# Substitutions in a minibinder against a DnaA N-terminal domain-containing protein

A glutamate ringed by basic binder side chains is the most distinctive residue of this site. It sits beside a strip of hydrophobic residues on a helix of the target, a DnaA N-terminal domain-containing protein from Bacillaceae.

Target sequence: MKEHHLWGQVKTKLAQKLPGPSFDTWFASTAVTVDEDWLIIECLNEIQCEWLQTTYGGLISETVREVFGRNMRIFVSVHGERQKIEKRLEQRYGAPMTFRQYITRLEQQMDELEKRIDQYARIIDELLASRPIH

Starting binder: MSKIEVSEEEAEEALEVILDVLNQFSKNPDAPKSKTTKEKLKNAFKKIVESDLKLDDKIFEKYSKDLSPRQKRLFKKILDLAKKFRELRNQ

Here is the predicted structure of the unmutated complex.
């Protein structure tokens, strides 16, 4: 696929920006899948996944933009974990779940939680503002 | 010494539960449909509100160091909400 070639170029640039041991530890084993504007980076384990998301998140985003020529939305996961969740959801709902549906559902969950928190905060602020204080 | 229903140790354990739930919501599409996950969040939040654990910057930094920027924002909002509940209950 054309996208696997582009990820090879990203890894080449990362190898130039990082000490050799760092690149070998965190990036050499990674693989990707591209779905429109999403770049899905698959790691071997949770420690690698967390490190890519936190310590190297900015560097990855910048380097990806340089090579792909556009901003990509980045999702990092342990190899196989996403597929296990998708399979379980497919069995529960009786229909195949695409990666886009999976990511959209996760985004909606976080958005809904945030909206609920903001709603409760506003209600309490109104209650505090309307009550007598002595 | 004031009377407290929830110890500081229990409140810190409840913070860990909050973090676990945030992690589940960010990785598992089924998390919002789980009554157990929702009940865990509700009970943990109640424990934090009912404790006298100081929800200051030190506690925030201690528990948020490994969170993504979005998770940090949500965690901060949750702590601020707990403070608002405490303020309301003290009136």
């Amino acid at each position: 696929m054309k996208e696997h070639h582009l990820w090879g170029q990203v890894k080449t640039k990362l190898a130039q920006k990082l000490p050799g041991p760092s690149f070998d530890t965190w990036f050499a084993s990674t693989a990707v899948t591209v779905d429109e504007d999403w770049l899905i980076i698959e790691c071997l384990n949770e420690i690698q996944c967390e490190w890519l998301q936190t310590t190297y998140g900015g560097l990855i985003s910048e380097t990806v933009r340089e090579v792909f020529g556009r901003n990509m939305r980045i999702f990092v996961s342990v190899h196989g974990e996403r597929q296990k969740i998708e399979k379980r959801l497919e069995q529960r709902y009786g229909a195949p779940m695409t990666f886009r549906q999976y990511i959209t559902r996760l985004e909606q969950q976080m958005d809904e939680l945030e909206k609920r928190i903001d709603q409760y905060a506003r209600i309490i602020d109104e209650l505090l503002a309307s009550r007598p204080i002595h | 010494m004031s009377k407290i229903e929830v110890s500081e140790e229990e409140a810190e354990e409840a913070l860990e539960v909050i973090l676990d739930v945030l992690n589940q919501f960010s990785k598992n599409p089924d998390a919002p449909k789980s009554k157990t996950t929702k009940e865990k969040l509700k009970n943990a939040f109640k424990k934090i509100v009912e404790s006298d654990l100081k929800l200051d910057d030190k506690i925030f930094e201690k528990y948020s160091k490994d969170l993504s920027p979005r998770q940090k924002r949500l965690f901060k909002k949750i702590l601020d909400l707990a403070k608002k509940f405490r303020e309301l209950r003290n009136q």

Binder helix 4 runs past this glutamate, E114, and along the target from M110 to R131. The end of binder helix 1 and the following loop meet a second patch around target L89, Y102 and Q109. All structures and changes in binding are computed predictions, with none measured in the laboratory. Each mutant is built on and compared with the template, the best design so far.

## 1. S26P, A31L, K33Y

With S26P, A31L and K33Y, the mutant comes out behind in the prediction. Loop residue K33 hydrogen-bonds to target Y93, whereas Y33 rests against target Q109, and L31 makes no lasting contact. The backbone hydrogen bond between binder F25 and target Q109 also disappears. Proline may distort the end of helix 1, although no substitution is tested alone.

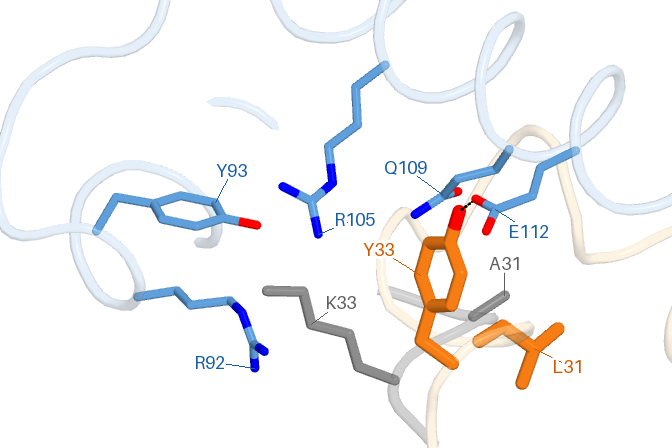
K33Y and A31L near target Y93 and Q109, with old side chains in gray, new ones in orange and target residues in blue. In every panel, a dashed line is a polar contact in that particular model; only those that persist from model to model count as bonds in the text.

## 2. K27L, L41A, F85I

K27L, L41A and F85I come out about level with the template and are not kept. In helix 1, L27 trades the lysine's salt bridge to target E46 and backbone hydrogen bond to target Y102 for hydrophobic contact with target F75 and I103, and the binder shifts. A41 loses a marginal contact, while binder I85 still meets target I124. The gains and losses may cancel.

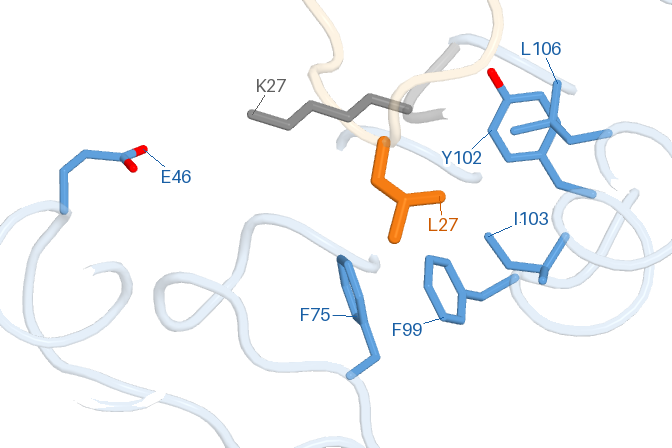
K27L with target E46, F75, Y102 and I103.

## 3. L22E, D66H, L74W

The prediction puts L22E, D66H and L74W far behind, with no reliable placement on the target. In the template, L74 in helix 4 lies against target M110 and E114, L22 grazes target M110 and L113, and D66 has no stable partner. A bulky indole or a new charge beside this hydrophobic strip could be responsible.

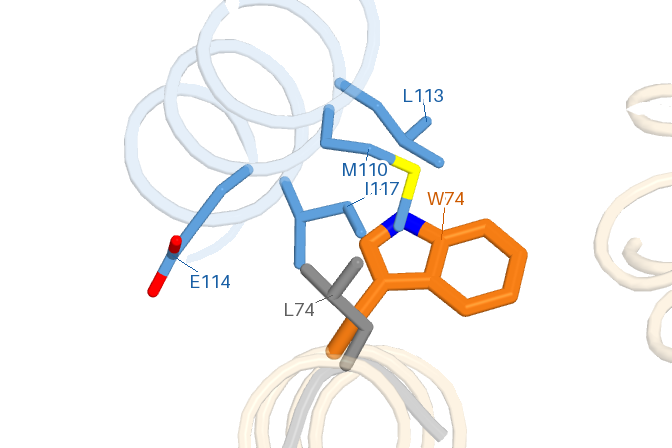
L74W, drawn in the template's pose, with target M110, L113, E114 and I117.

## 4. P29N, R70A, K84F

Combining P29N, R70A and K84F leaves the mutant far behind, and its bound position is uncertain. The template's P29 nestles among target L89, Y102, R105 and L106. On helix 4, R70 pairs with target D111 and E114, and K84 with target D125. The substitutions make the loop residue polar and remove both charges, any of which might be costly.

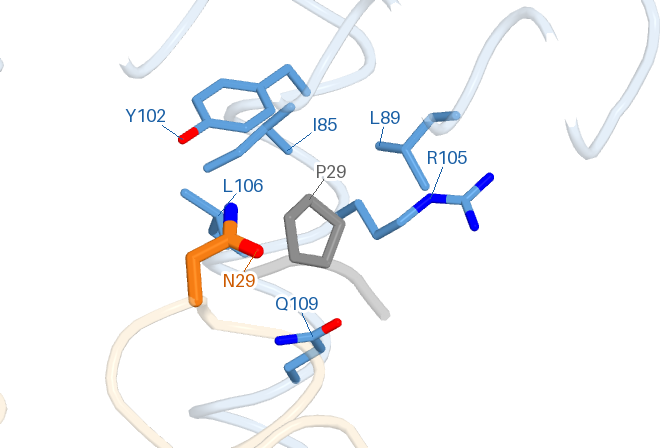
P29N, drawn in the template's pose, among target L89, Y102, R105 and L106.

## 5. R70Q, L81I, L88A

R70Q, L81I and L88A, all in helix 4, come out far behind in the prediction. No dependable complex emerges, so only the old contacts offer clues. Glutamine cannot replace the salt bridges of R70, isoleucine presents a different shape to target Y120 and A121, and alanine probably covers less of target I124, L127 and L128.

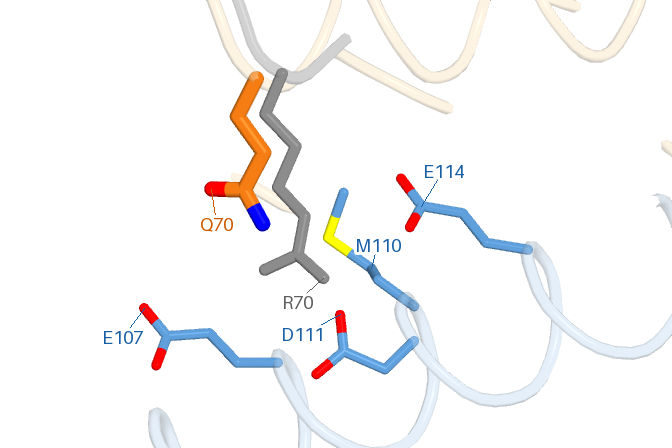
R70Q beside target M110, D111 and E114.

## 6. K77L

K77L alone comes out ahead in the prediction and becomes the template. This helix 4 position gives up salt bridges to target E114 and D118, but stays against E114 and now reaches target I117. Binder L74 also gains contact with target L113. In this background, the added hydrophobic packing appears to make up for the lost charge pairs.

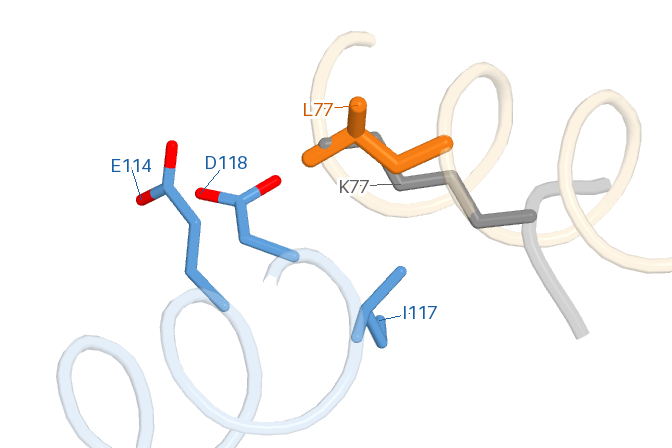
K77L with target E114, I117 and D118.

## 7. S26N

The single substitution S26N falls far behind, and the mutant cannot be placed with confidence. S26 in helix 1 only brushes target F75, L106 and M110, so lost contacts hardly explain the result. There may be too little room for a larger polar side chain against these hydrophobic residues.

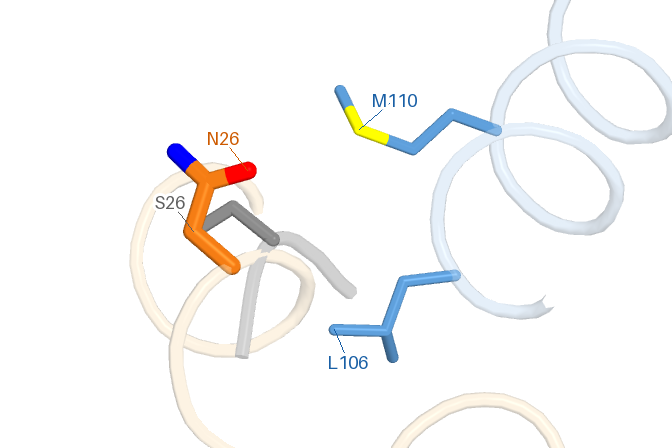
S26N next to target L106 and M110.

## 8. F25M, D30E

Together, F25M and D30E come out ahead, and both are carried forward. M25 in helix 1 preserves the phenylalanine's backbone hydrogen bond to target Q109 and its packing against target Q109, M110 and L113. In the loop, D30 pairs with target R92, while the longer E30 reaches target R88 as well. That reach is a plausible source of the gain, though methionine may contribute.

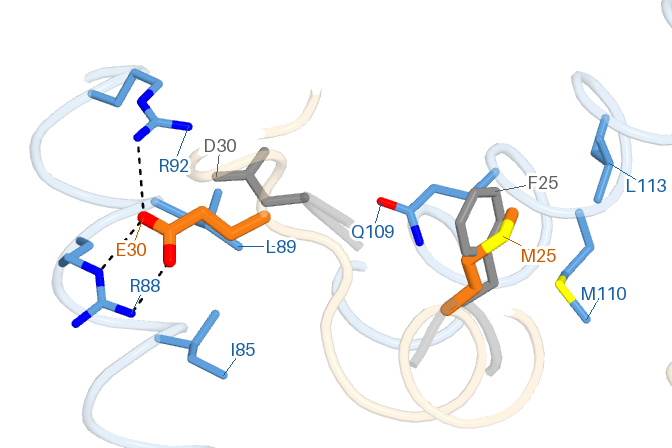
F25M and D30E with target R88, R92, Q109, M110 and L113.

## 9. P29L, R73K, L77F

The mutant carrying P29L, R73K and L77F ends far behind in the prediction, without a trustworthy binding mode. Leucine removes the rigid ring that sits against target Y102, R105 and L106. In helix 4, lysine shortens a partner of target E114, and phenylalanine adds bulk beside target I117. A looser loop is one possible cause among these.

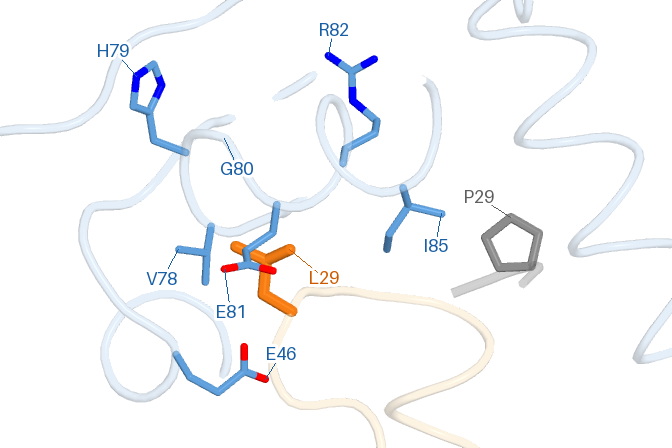
P29L, drawn in the template's pose, with target E46, V78, R82 and I85.

## 10. N28D

N28D comes out roughly even with the template and is not adopted. The loop aspartate retains contact with target I85 and the backbone hydrogen bond to target Q109, and adds a salt bridge to target R88. Binder E30, however, loses its own bridge to that arginine, which suggests that one charge pair simply replaces another.

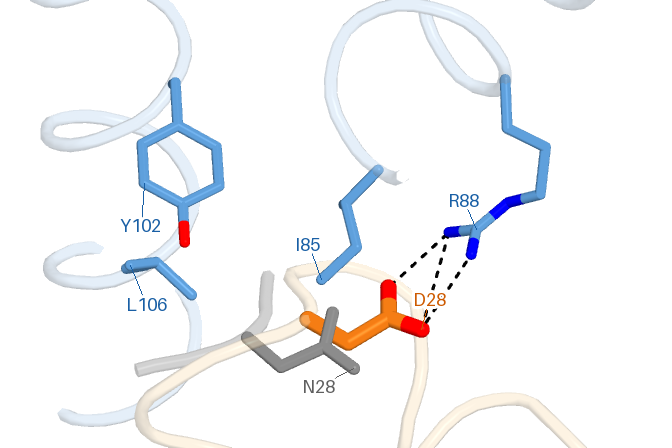
N28D near target I85, R88, Y102 and L106.

## 11. L22F, R73E, L88A

L22F, R73E and L88A put the mutant far behind, with its position on the target unresolved. R73E turns a salt-bridge partner of target E114 into a like charge, and L88A shortens the side chain covering target L127 and L128. These helix 4 substitutions seem likelier causes than L22F, since L22 only grazes target L113.

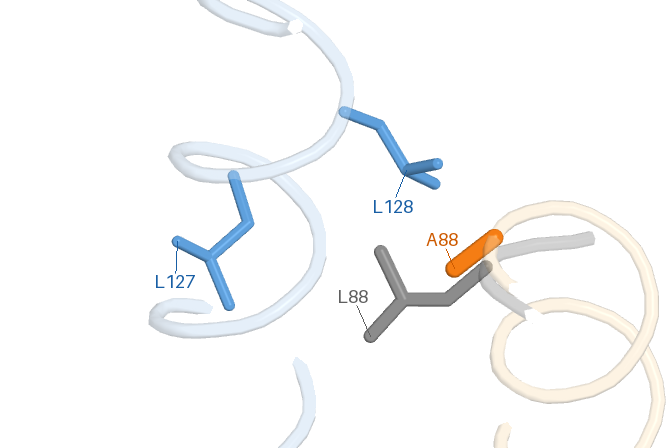
L88A, drawn in the template's pose, beside target L127 and L128.

## 12. R70H, L81F

With R70H and L81F, the design comes out far behind in the prediction and yields no credible complex. Histidine is shorter than arginine and mostly neutral, so it probably cannot sustain the salt bridges to target D111 and E114. Farther along helix 4, phenylalanine may crowd the space that L81 fills between target I117, Y120 and A121.

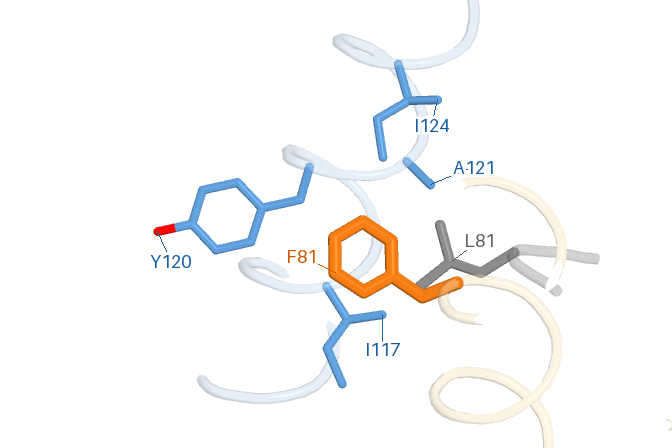
L81F among target I117, Y120, A121 and I124.

## 13. L77K

The reversion L77K comes out about level, so the template keeps leucine. Lysine recovers the salt bridges to target E114 and D118 but leaves target I117, and binder L74 loses target L113. The advantage of leucine in mutant 6 therefore seems to depend on the surrounding sequence.

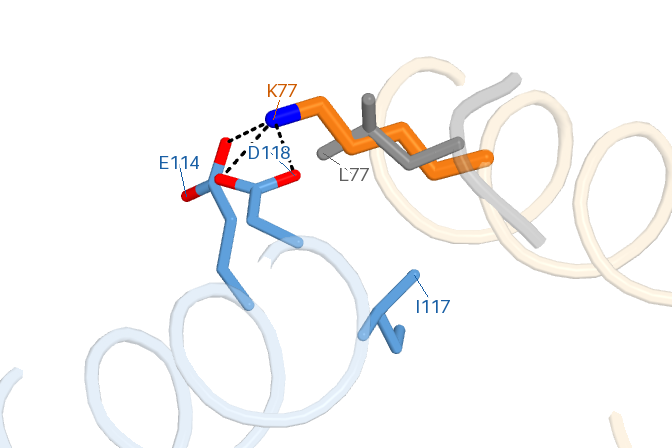
L77K with target E114, I117 and D118.

## 14. N28D, P32M, E87K

N28D, P32M and E87K come out ahead in the prediction and enter the template. Where P32 has no stable contact, M32 lies against target Q109 and makes a backbone hydrogen bond to it, and binder A31 gains such a bond too. Binder D28 and E30 now both pair with target R88, while K87 touches target L128 as the glutamate does. Because N28D alone is neutral, P32M is a plausible contributor, but it is not isolated.

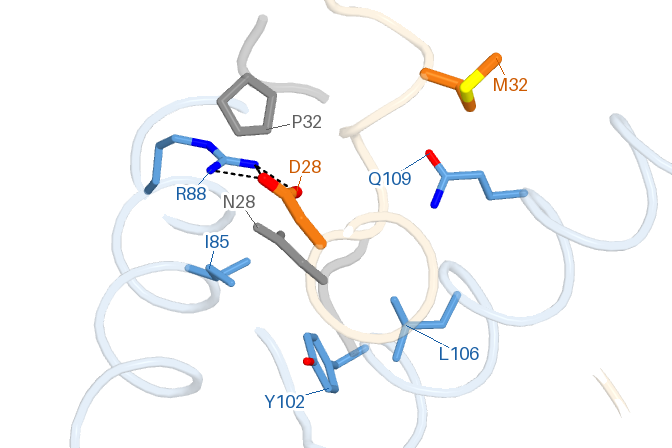
N28D and P32M with target I85, R88 and Q109.

## 15. A31L, L67K, I78F

The prediction leaves A31L, L67K and I78F about even with the template, which stands. L31 retains the backbone hydrogen bond to target Q109, and K67 remains at the fringe near target T54. In helix 4, F78 adds target L113 to the existing contact with I117, a gain perhaps offset as binder E30 loses its bridge to target R88.

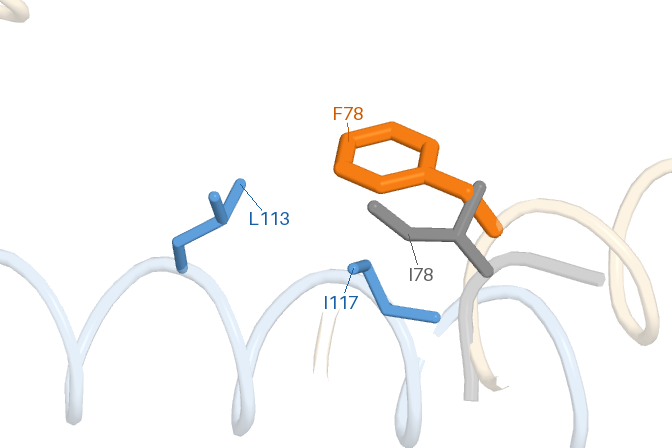
I78F beside target L113 and I117.

## 16. L74A, L88E, Q91N

L74A, L88E and Q91N finish roughly level and are not retained. A74 gives up most of the leucine's contact with target M110, L113 and E114. At the binder's C-terminal end, E88 still lies against target I124 and L128 and forms a salt bridge with target R131, which N91 also touches. These additions may compensate for the smaller side chain at position 74.

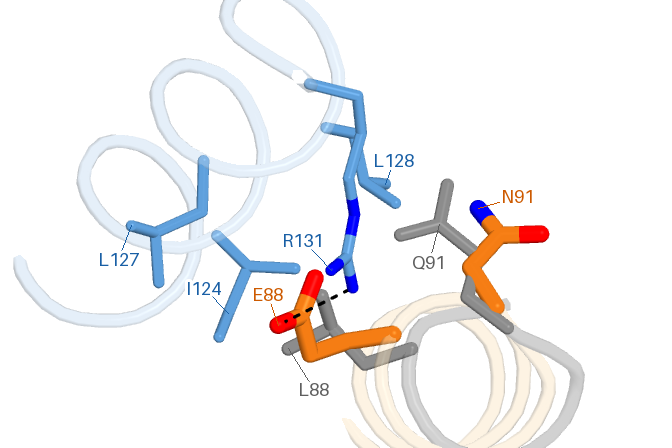
L88E and Q91N with target I124, L127, L128 and R131.

## 17. L22F, D66N, L77K

The mutant with L22F, D66N and L77K comes out ahead in the prediction and becomes the template. Loop residue N66 settles against target T54, and K77 restores the salt bridges to target E114 and D118. F22 has no lasting target contact, but may adjust the binder's core, as binder L41 and L74 gain target L113 and I117, respectively. L77K alone is neutral in mutant 13, so the gain probably involves the other substitutions.

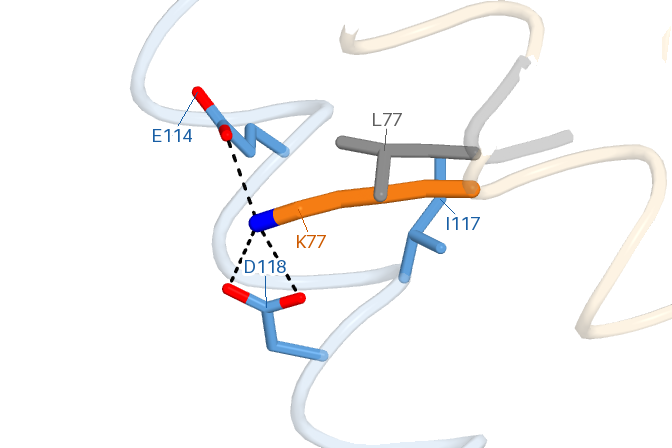
L77K facing target E114, I117 and D118.

## 18. P29H

P29H comes out behind, and the template keeps proline. Histidine still meets target Y102, R105 and L106, but exchanges target L89 for Y93 and M97. Nearby, binder K27 loses its salt bridge to target E46, and D28 loses target I85 and R88. Proline thus appears to hold the loop in a shape that positions its neighbors.

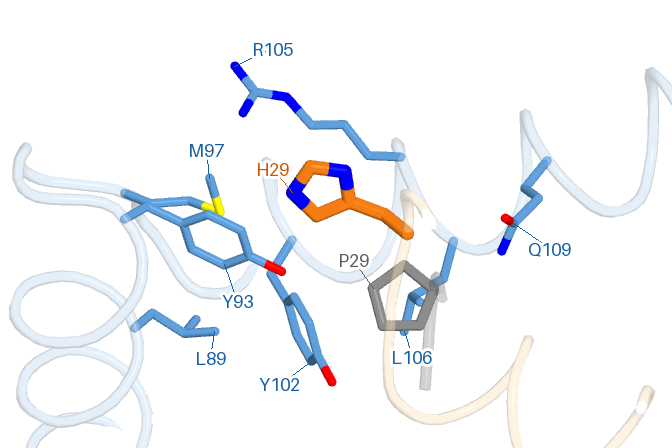
P29H among target L89, Y93, M97, Y102, R105 and L106.

## The final design and what the target favors

The best design is mutant 17, which comes out far ahead of the start in the prediction and has a confidently modelled interface. It carries L22F, F25M, N28D, D30E, P32M, D66N and E87K.

Final binder: MSKIEVSEEEAEEALEVILDVFNQMSKDPEAMKSKTTKEKLKNAFKKIVESDLKLDDKIFEKYSKNLSPRQKRLFKKILDLAKKFRKLRNQ

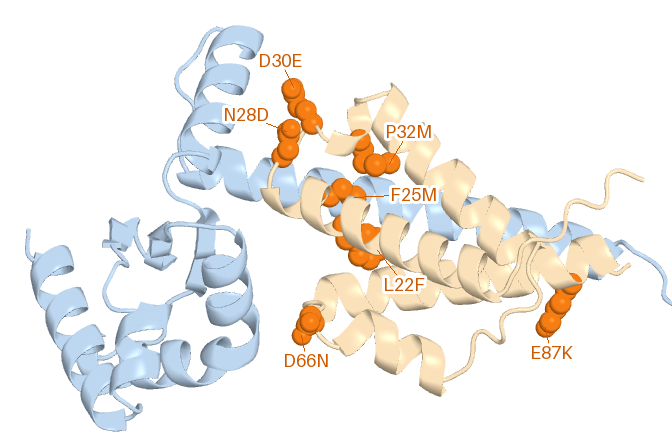
The final complex, with the target in pale blue, the binder in pale orange and side chains that differ from the start as orange spheres.

At the loop patch, the predictions favor a small serine at binder position 26, proline at 29, and acidic residues at 28 and 30 facing target R88 and R92. Target Q109 takes backbone hydrogen bonds from this segment, with methionines at binder positions 25 and 32 packed against it.

Along binder helix 4, they favor arginines at 70 and 73 opposite the target's acidic D111 and E114, and hydrophobic side chains at 74, 78, 81 and 85 along the strip from target M110 to I124. Binder K84 pairs with target D125. Position 77 accepts lysine or leucine, and position 88 accepts leucine or, in one combination, glutamate.

The clearest things to avoid are S26N and P29H, each tested alone. Other replacements of P29, loss of R70, charge reversal at 73, large aromatics at 74 or 81, and alanine at 88 also look unfavorable in the predictions, although that evidence comes only from combined substitutions.